The target is the UPF0102 protein EV666_103256 from Hyphomicrobiales.

Target sequence: MHGRQRPEHNRHLASGARGNRAETMAAWLLRLKGYRILARRFRAGAGEIDLIAARGDVIAFVEVKARRRRDDAAIAITADKQRRIASAARIWLARHPACADRILRLDAVFIGELSWGGLRDASAWPQHLSDIAPLAL

Starting nanobody, numbered sequentially along the chain: QVQLQESGGGLVQAGGSLRLSCAASGSIFSHLIVGWYRQAPGKLRELVAAINSNGLALYADSVKGRFTISRDNAKNTVYLQMNSLKAEDTAVYYCNAEDEERPSDDGYWGQGTQVTVSS

Co-folded model of the target and the binder:
């Protein structure tokens, strides 16, 4: 039982195929911005990171979130999710010691879903937000 | 398996236009996100535009307003319309595709088509 994580707007996360499409779109948005994708759906320890990407001196650990009706981009990643991302990130970094001196960031990418008939918020999507929360490593 | 073949490159004066085509073979075209990369001599390959299976397009800032990516699902083809071409657009242009439903590290690449913009 995880008493700190609430059922919230993330309860409609896409199925496997829909989640794969959102993560793929996020990867291509990051590539467009000059990032190289180092890993997808990296799982280790008690956590998972949707994308790990690099540009210049930065390693970004990226959470991909799908939204359907409104822009919830300002809502922070829960503390439980941050801890799980940090757990997986430590393991990834231990396996990649050449990245020890890089700037480490927790980022988000928000992908709009067009499966709902009235959704028209195309201006908010896709949206990459840098450095959205501390990464306690 | 998907095979990609680019066409439509060539020599064009600055200010001119070209349309590149990326024809895909195989049954999964409706699942593909397709992008156009370019690589000038001595430079890193860079993504300039991409279009997903639903027609959502993304553009690099350097080409916004000048390039338009589109897809024709009946012809299994993605197009890059390049207008107001500049010398810095000179590069080999490659299409690259990925299955959105079954993403993979490898993706699919075309062989490339040369675009040369003369002053």
């Amino acid at each position: 039982m995880h008493g700190r994580q609430r059922p919230e707007h993330n309860r409609h996360l896409a199925s496997g195929a829909r989640g794969n499409r959102a993560e793929t779109m996020a990867a291509w948005l990051l590539r467009l911005k000059g990032y190289r994708i180092l890993a997808r759906r990296f799982r280790a320890g008690a956590g998972e990171i949707d994308l790990i990407a690099a540009r210049g001196d930065v390693i970004a650990f990226v959470e991909v979130k799908a939204r359907r009706r409104r822009d919830d981009a300002a809502i922070a990643i829960t503390a439980d999710k941050q801890r799980r991302i940090a757990s997986a990130a430590r393991i990834w970094l231990a396996r990649h010691p050449a990245c020890a001196d890089r700037i480490l960031r927790l980022d988000a990418v928000f992908i709009g879903e067009l499966s709902w008939g009235g959704l028209r918020d195309a201006s908010a999507w896709p949206q990459h937000l840098s450095d959205i929360a501390p990464l306690a490593l | 398996q998907v095979q990609l073949q680019e066409s439509g490159g060539g020599l064009v004066q600055a200010g001119g236009s070209l349309r590149l085509s990326c024809a895909a073979s195989g049954s999964i075209f409706s699942h593909l996100i397709v992008g156009w990369y370019r690589q000038a001599p001595g430079k890193l390959r860079e993504l300039v535009a991409a279009i997903n299976s639903n027609g959502l397009a993304l553009y690099a800032d350097s080409v916004k307003g000048r390039f338009t990516i589109s897809r024709d699902n009946a012809k299994n083809t993605v197009y890059l319309q390049m207008n107001s071409l500049k010398a810095e657009d000179t590069a080999v242009y490659y299409c690259n595709a990925e299955d959105e439903e079954r993403p993979s590290d490898d993706g699919y690449w075309g062989q490339g088509t040369q675009v040369t913009v003369s002053s």

All structures and binding outcomes here are predictions, untested by experiment.

## Variant 1: positions 35, 56 and 100

The binder swaps Gly35Lys, Leu56Arg and Glu100Arg are predicted to diminish binding sharply against the starting design, our first baseline. Originally, Gly35 grazes target Trp28, Leu56 rests on target Met25 and Trp125, and Glu100 shares a backbone hydrogen bond with target Arg21. The variant has no reliable docked arrangement, perhaps because three new positive charges suit an arginine-rich site poorly.

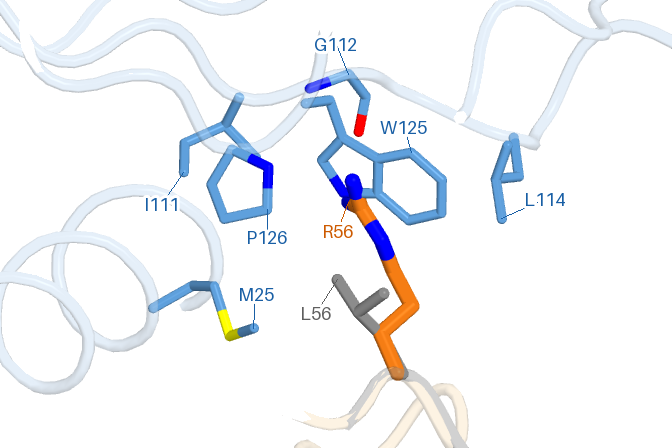
Leu56Arg is overlaid on the baseline pose near target Met25 and Trp125, with the old side chain gray, the new one orange and target residues blue. These views use one predicted model apiece and draw its polar contacts as dashes; the text counts only contacts that most of the models share.

## Variant 2: positions 56, 59 and 100

With Leu56Ile, Tyr59Val and Glu100His, the nanobody is far less likely to bind, by the model. Baseline Tyr59 only brushes target Leu32, while Glu100 lies against target Arg21. Losing an acid beside that arginine may matter, but the new complex is too uncertain to show it.

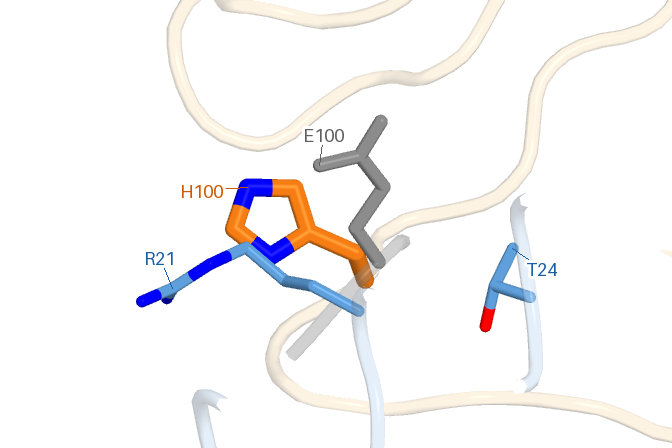
Glu100His is superimposed on the baseline pose beside target Arg21 and Thr24.

## Variant 3: positions 56 and 98

Pairing Leu56Trp with Glu98Ile is predicted to diminish binding greatly. Glu98, in CDR3, forms salt bridges with target Arg31 and Arg40 and a hydrogen bond with target Trp28. An isoleucine side chain can make none of these, and tryptophan at 56 may crowd target Met25. Either could explain why no convincing complex emerges.

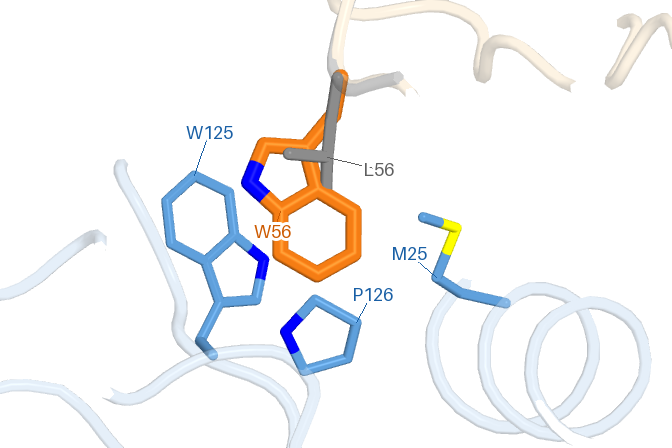
Leu56Trp is laid onto the baseline pose by target Met25, Trp125 and Pro126.

## Variant 4: positions 50 and 59

Ala50Gly and Tyr59Ile leave the design much less likely to bind, by the model. Glycine removes the methyl group that Ala50 sets against target Trp28, and isoleucine replaces the ring near target Leu32. The binder's placement becomes uncertain, possibly because CDR2 loses some structural support.

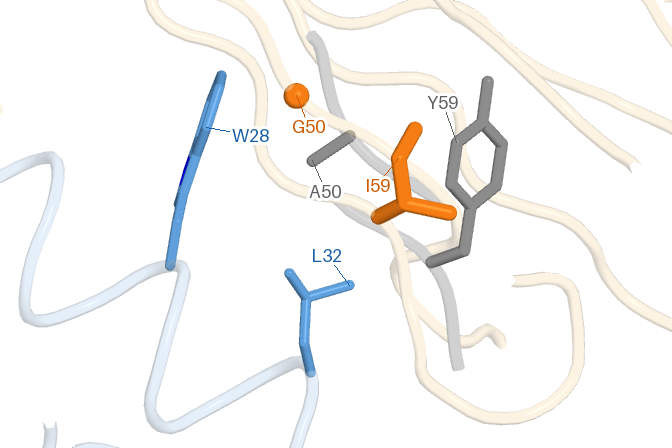
Ala50Gly and Tyr59Ile appear with target Trp28 and Leu32.

## Variant 5: positions 52 and 103

Asn52Arg and Pro103His are predicted to diminish binding severely. In the baseline, Asn52 meets target Met25 and Pro103 meets target Asn20. Arginine adds bulk and positive charge, while losing proline may loosen CDR3, though there are no dependable new contacts to test either idea.

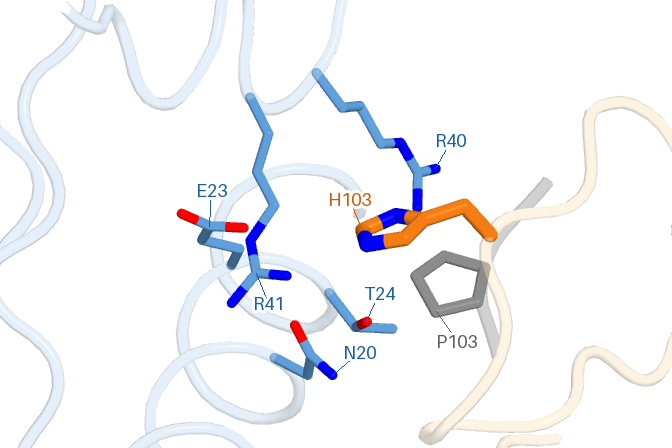
Pro103His is shown near target Asn20, Arg40 and Arg41.

## Variant 6: positions 35 and 101

By the model, Gly35Tyr with Glu101Ser makes binding far less likely. Serine cannot keep the salt bridge from Glu101 to target Arg21, and tyrosine may fill space that target Trp28 needs. Without a trustworthy complex, both explanations remain tentative.

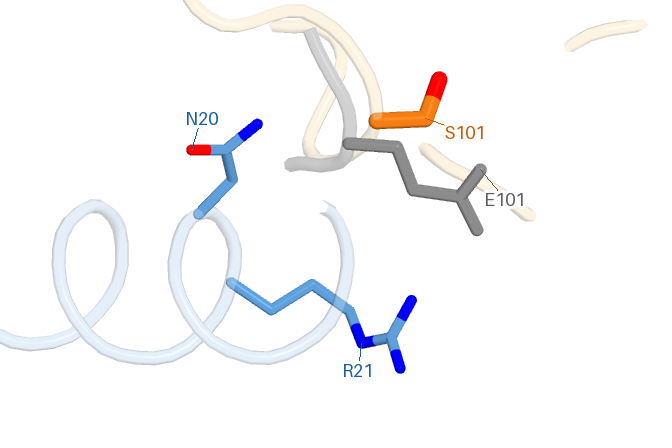
Glu101Ser is overlaid on the baseline pose beside target Asn20 and Arg21.

## Variant 7: positions 33 and 107

Ile33Ser and Gly107Gln are predicted to boost binding. Ile33, in CDR1, offers target Trp28 only nonpolar contact, whereas Ser33 stays against it and adds a hydrogen bond. A small hydroxyl suits tryptophan, whose largely nonpolar ring carries one NH donor. Gln107 just reaches target Arg31, so serine is the likelier contributor, although neither swap is tested alone.

Elsewhere, Leu58 gains contact with target Trp28 as Asn96 loses it. Glu98 gives up its hydrogen bond to that residue, and Glu101 its salt bridge to target Arg21. Both swaps enter the baseline.

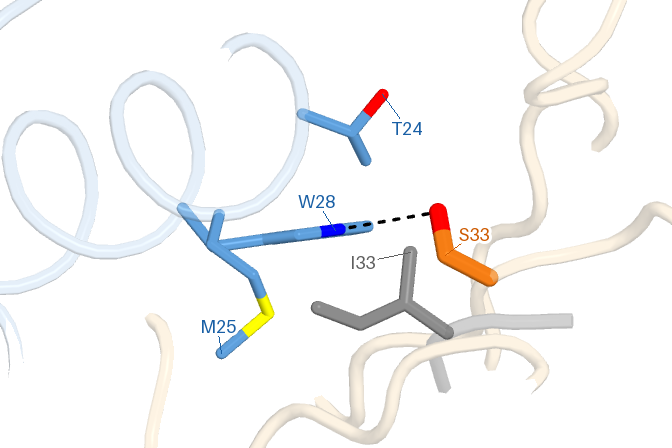
Ile33Ser is shown with target Thr24, Met25 and Trp28.

## Variant 8: positions 35, 58 and 59

Gly35Glu, Leu58Val and Tyr59Ile make the nanobody much less likely to bind, by the model. Leu58 occupies a hydrophobic target patch that includes Met25, Trp28, Leu29, Leu32 and Pro126. Valine may be too short to fill it, and Glu35 could bury a charge beside target Trp28. The variant docks unreliably and is dropped.

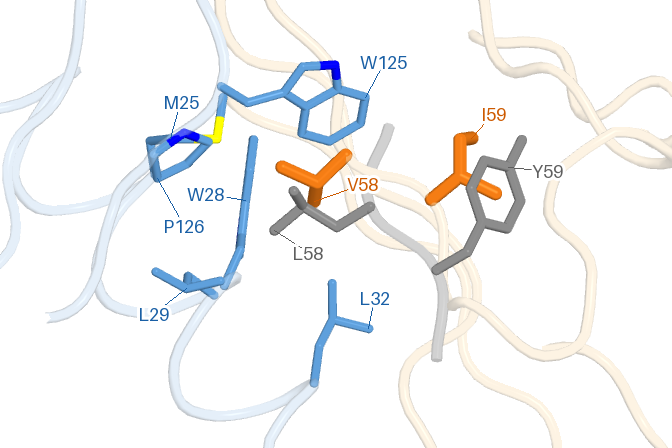
Leu58Val and Tyr59Ile appear near target Met25, Trp28, Leu29 and Leu32.

## Variant 9: positions 52, 56 and 58

Asn52Gly, Leu56Ile and Leu58Ile leave predicted binding about the same. Gly52 and Ile56 touch target Met25 more lightly than their predecessors, while Ile58 still covers target Trp28, Leu29, Leu32 and Pro126. This suggests that close packing at 52 and 56 is dispensable and that 58 tolerates an equally large hydrophobic residue. The baseline stands.

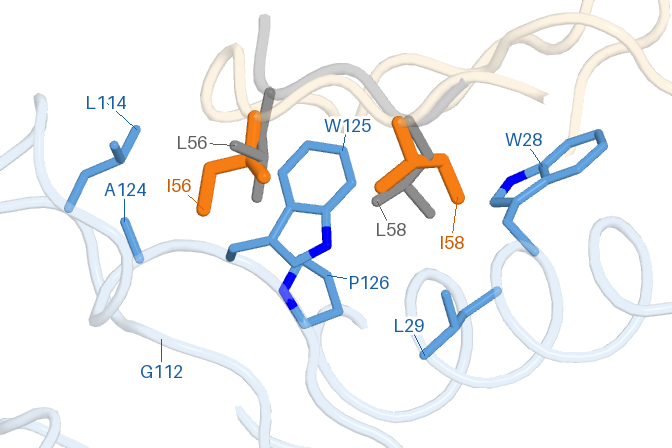
Leu58Ile and Leu56Ile are drawn with target Trp28, Leu29, Leu114 and Pro126.

## Variant 10: positions 33, 54 and 103

Together, Ser33Asn, Asn54Pro and Pro103Gln are predicted to diminish binding steeply. Asparagine may not reproduce the hydrogen bond from Ser33 to target Trp28, and proline may distort the loop where Asn54 meets target Arg21. Pro103 has only glancing contacts to lose. No clear docking remains to distinguish these effects.

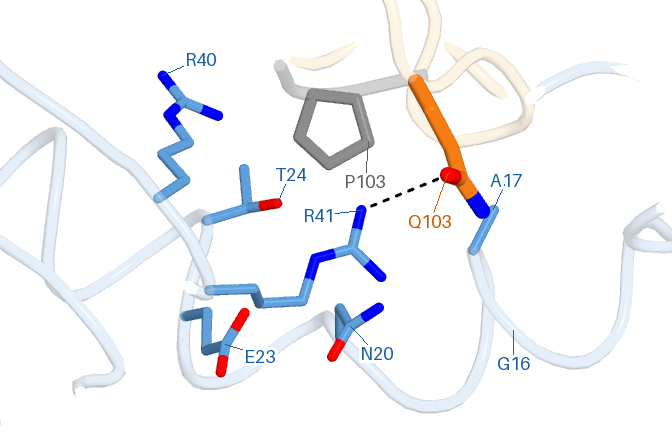
Pro103Gln is shown among target Asn20, Glu23, Arg40 and Arg41.

## Variant 11: positions 98 and 107

The Glu98Asn and Gln107Lys variant is far less likely to bind, by the model. Neutral asparagine cannot maintain the salt bridges to target Arg31 and Arg40, and lysine brings positive charge near that same Arg31. An electrostatic mismatch plausibly explains the lack of a well-defined complex.

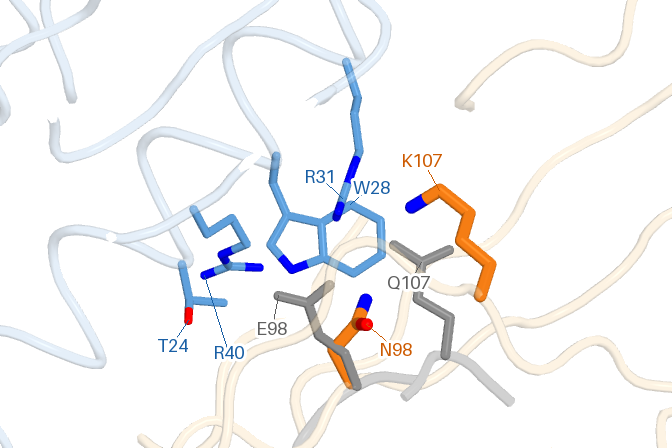
Glu98Asn and Gln107Lys are superimposed on the baseline pose near target Trp28, Arg31 and Arg40.

## Variant 12: positions 50 and 100

With Ala50Leu and Glu100Asp, the design is about as likely to bind as the baseline, by the model. Leu50 keeps contact with target Trp28 and adds target Met25, but the shorter Asp100 only skims target Asn20, Arg21 and Thr24. Glu101 regains its salt bridge, while Leu58 loses its packing against target Trp28 and Leu29. Gains and losses seem to cancel, and neither swap is kept.

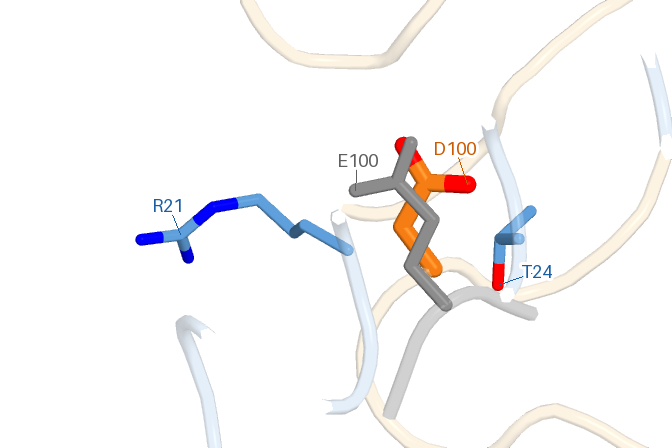
Glu100Asp appears beside target Arg21 and Thr24.

## Variant 13: positions 52 and 56

Asn52Thr and Leu56Ala are predicted to boost binding. Both old side chains lie against target Met25, and Leu56 also reaches target Leu114. Their replacements make only light contact, so the contacts do not explain the gain. This variant becomes the baseline.

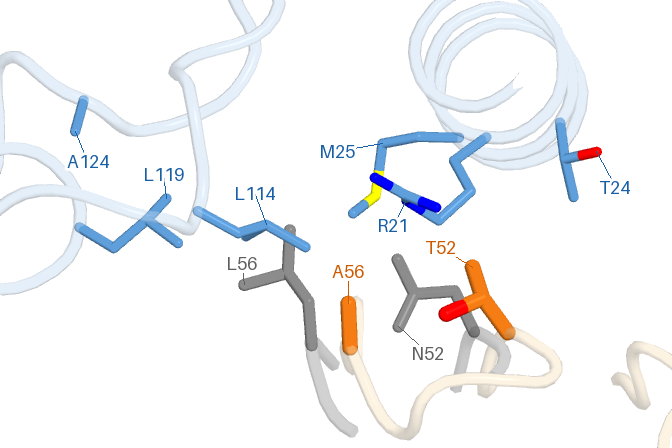
Leu56Ala and Asn52Thr are shown with target Thr24, Met25 and Leu114.

## Variant 14: positions 56, 103 and 105

Ala56Gly, Pro103Ala and Asp105Ile make the nanobody more likely to bind, by the model. Asp105 has no consistent partner, but Ile105 lies along target strand residues Leu38, Ala39 and Arg40, a stretch offering nonpolar surface. Ala103 touches target Arg40 more lightly than proline does, and position 56 still grazes target Met25.

Glu101 also gains a hydrogen bond to target Asn20, and binder Arg102 a backbone hydrogen bond to target Arg41. The new packing and a resettled CDR3 may both contribute, and all three swaps are carried forward.

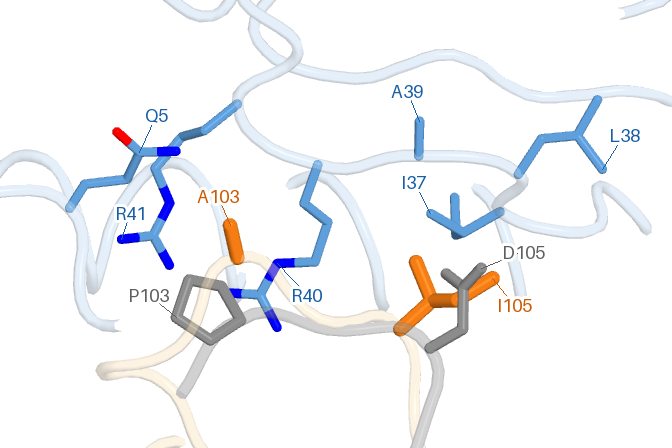
Asp105Ile and Pro103Ala appear alongside target Leu38, Ala39, Arg40 and Arg41.

## Variant 15: positions 33, 59 and 105

Ser33Glu, Tyr59Pro and Ile105Val are predicted to diminish binding drastically. Glutamate puts a longer, charged side chain where serine bonds to target Trp28, proline may disturb the binder's backbone near target Leu32, and valine offers the target strand less surface. The complex is too uncertain to assign blame, and the swaps are discarded.

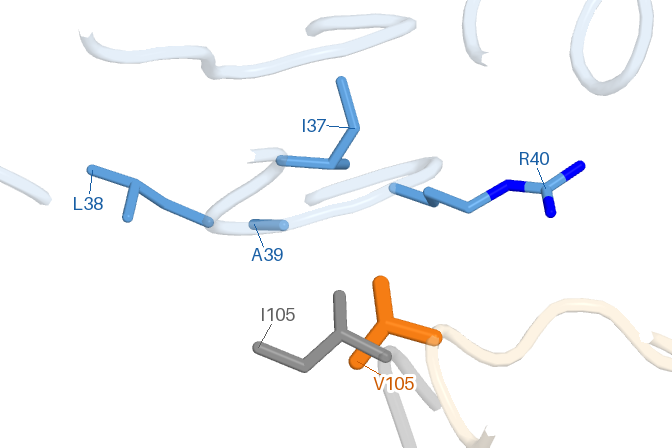
Ile105Val is drawn with target Ile37, Leu38, Ala39 and Arg40.

## What the target wants

Variant 14 is the best overall and, by the model, far more likely to bind than the start. It carries Ile33Ser, Asn52Thr, Leu56Gly, Pro103Ala, Asp105Ile and Gly107Gln.

Final sequence: QVQLQESGGGLVQAGGSLRLSCAASGSIFSHLSVGWYRQAPGKLRELVAAITSNGGALYADSVKGRFTISRDNAKNTVYLQMNSLKAEDTAVYYCNAEDEERASIDQYWGQGTQVTVSS

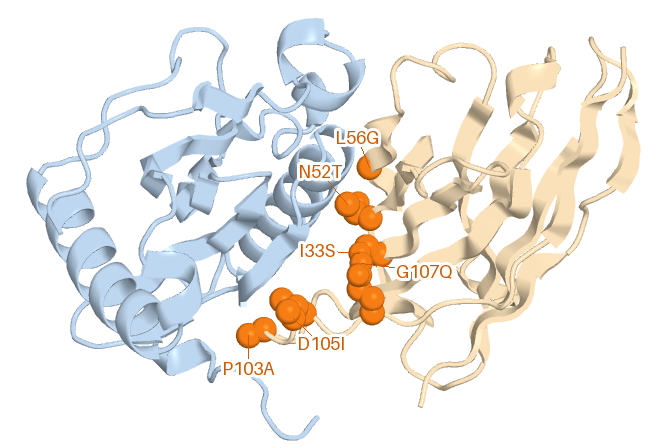
The final complex shows the target in pale blue and the binder in pale orange, with side chains that differ from the start as orange spheres.

The predictions favor a binder that surrounds target Trp28, using a small hydrogen-bonding residue at 33 and nonpolar surface from Ala50 and framework Tyr37 and Leu47. They also favor leucine or isoleucine at 58 for the hydrophobic patch, glutamate at 98 for target Arg31 and Arg40, and isoleucine at 105 along the target strand. Binder residues 100 to 102 add hydrogen bonds to target Asn20 and Arg41, while 56 can stay small.

The predictions argue against adding positive charge, enlarging binder Gly35 or Ser33, replacing Tyr59, or removing the acids at 98 and 100. Each of these changes is tried only alongside others, so no single one is established as the cause of a loss.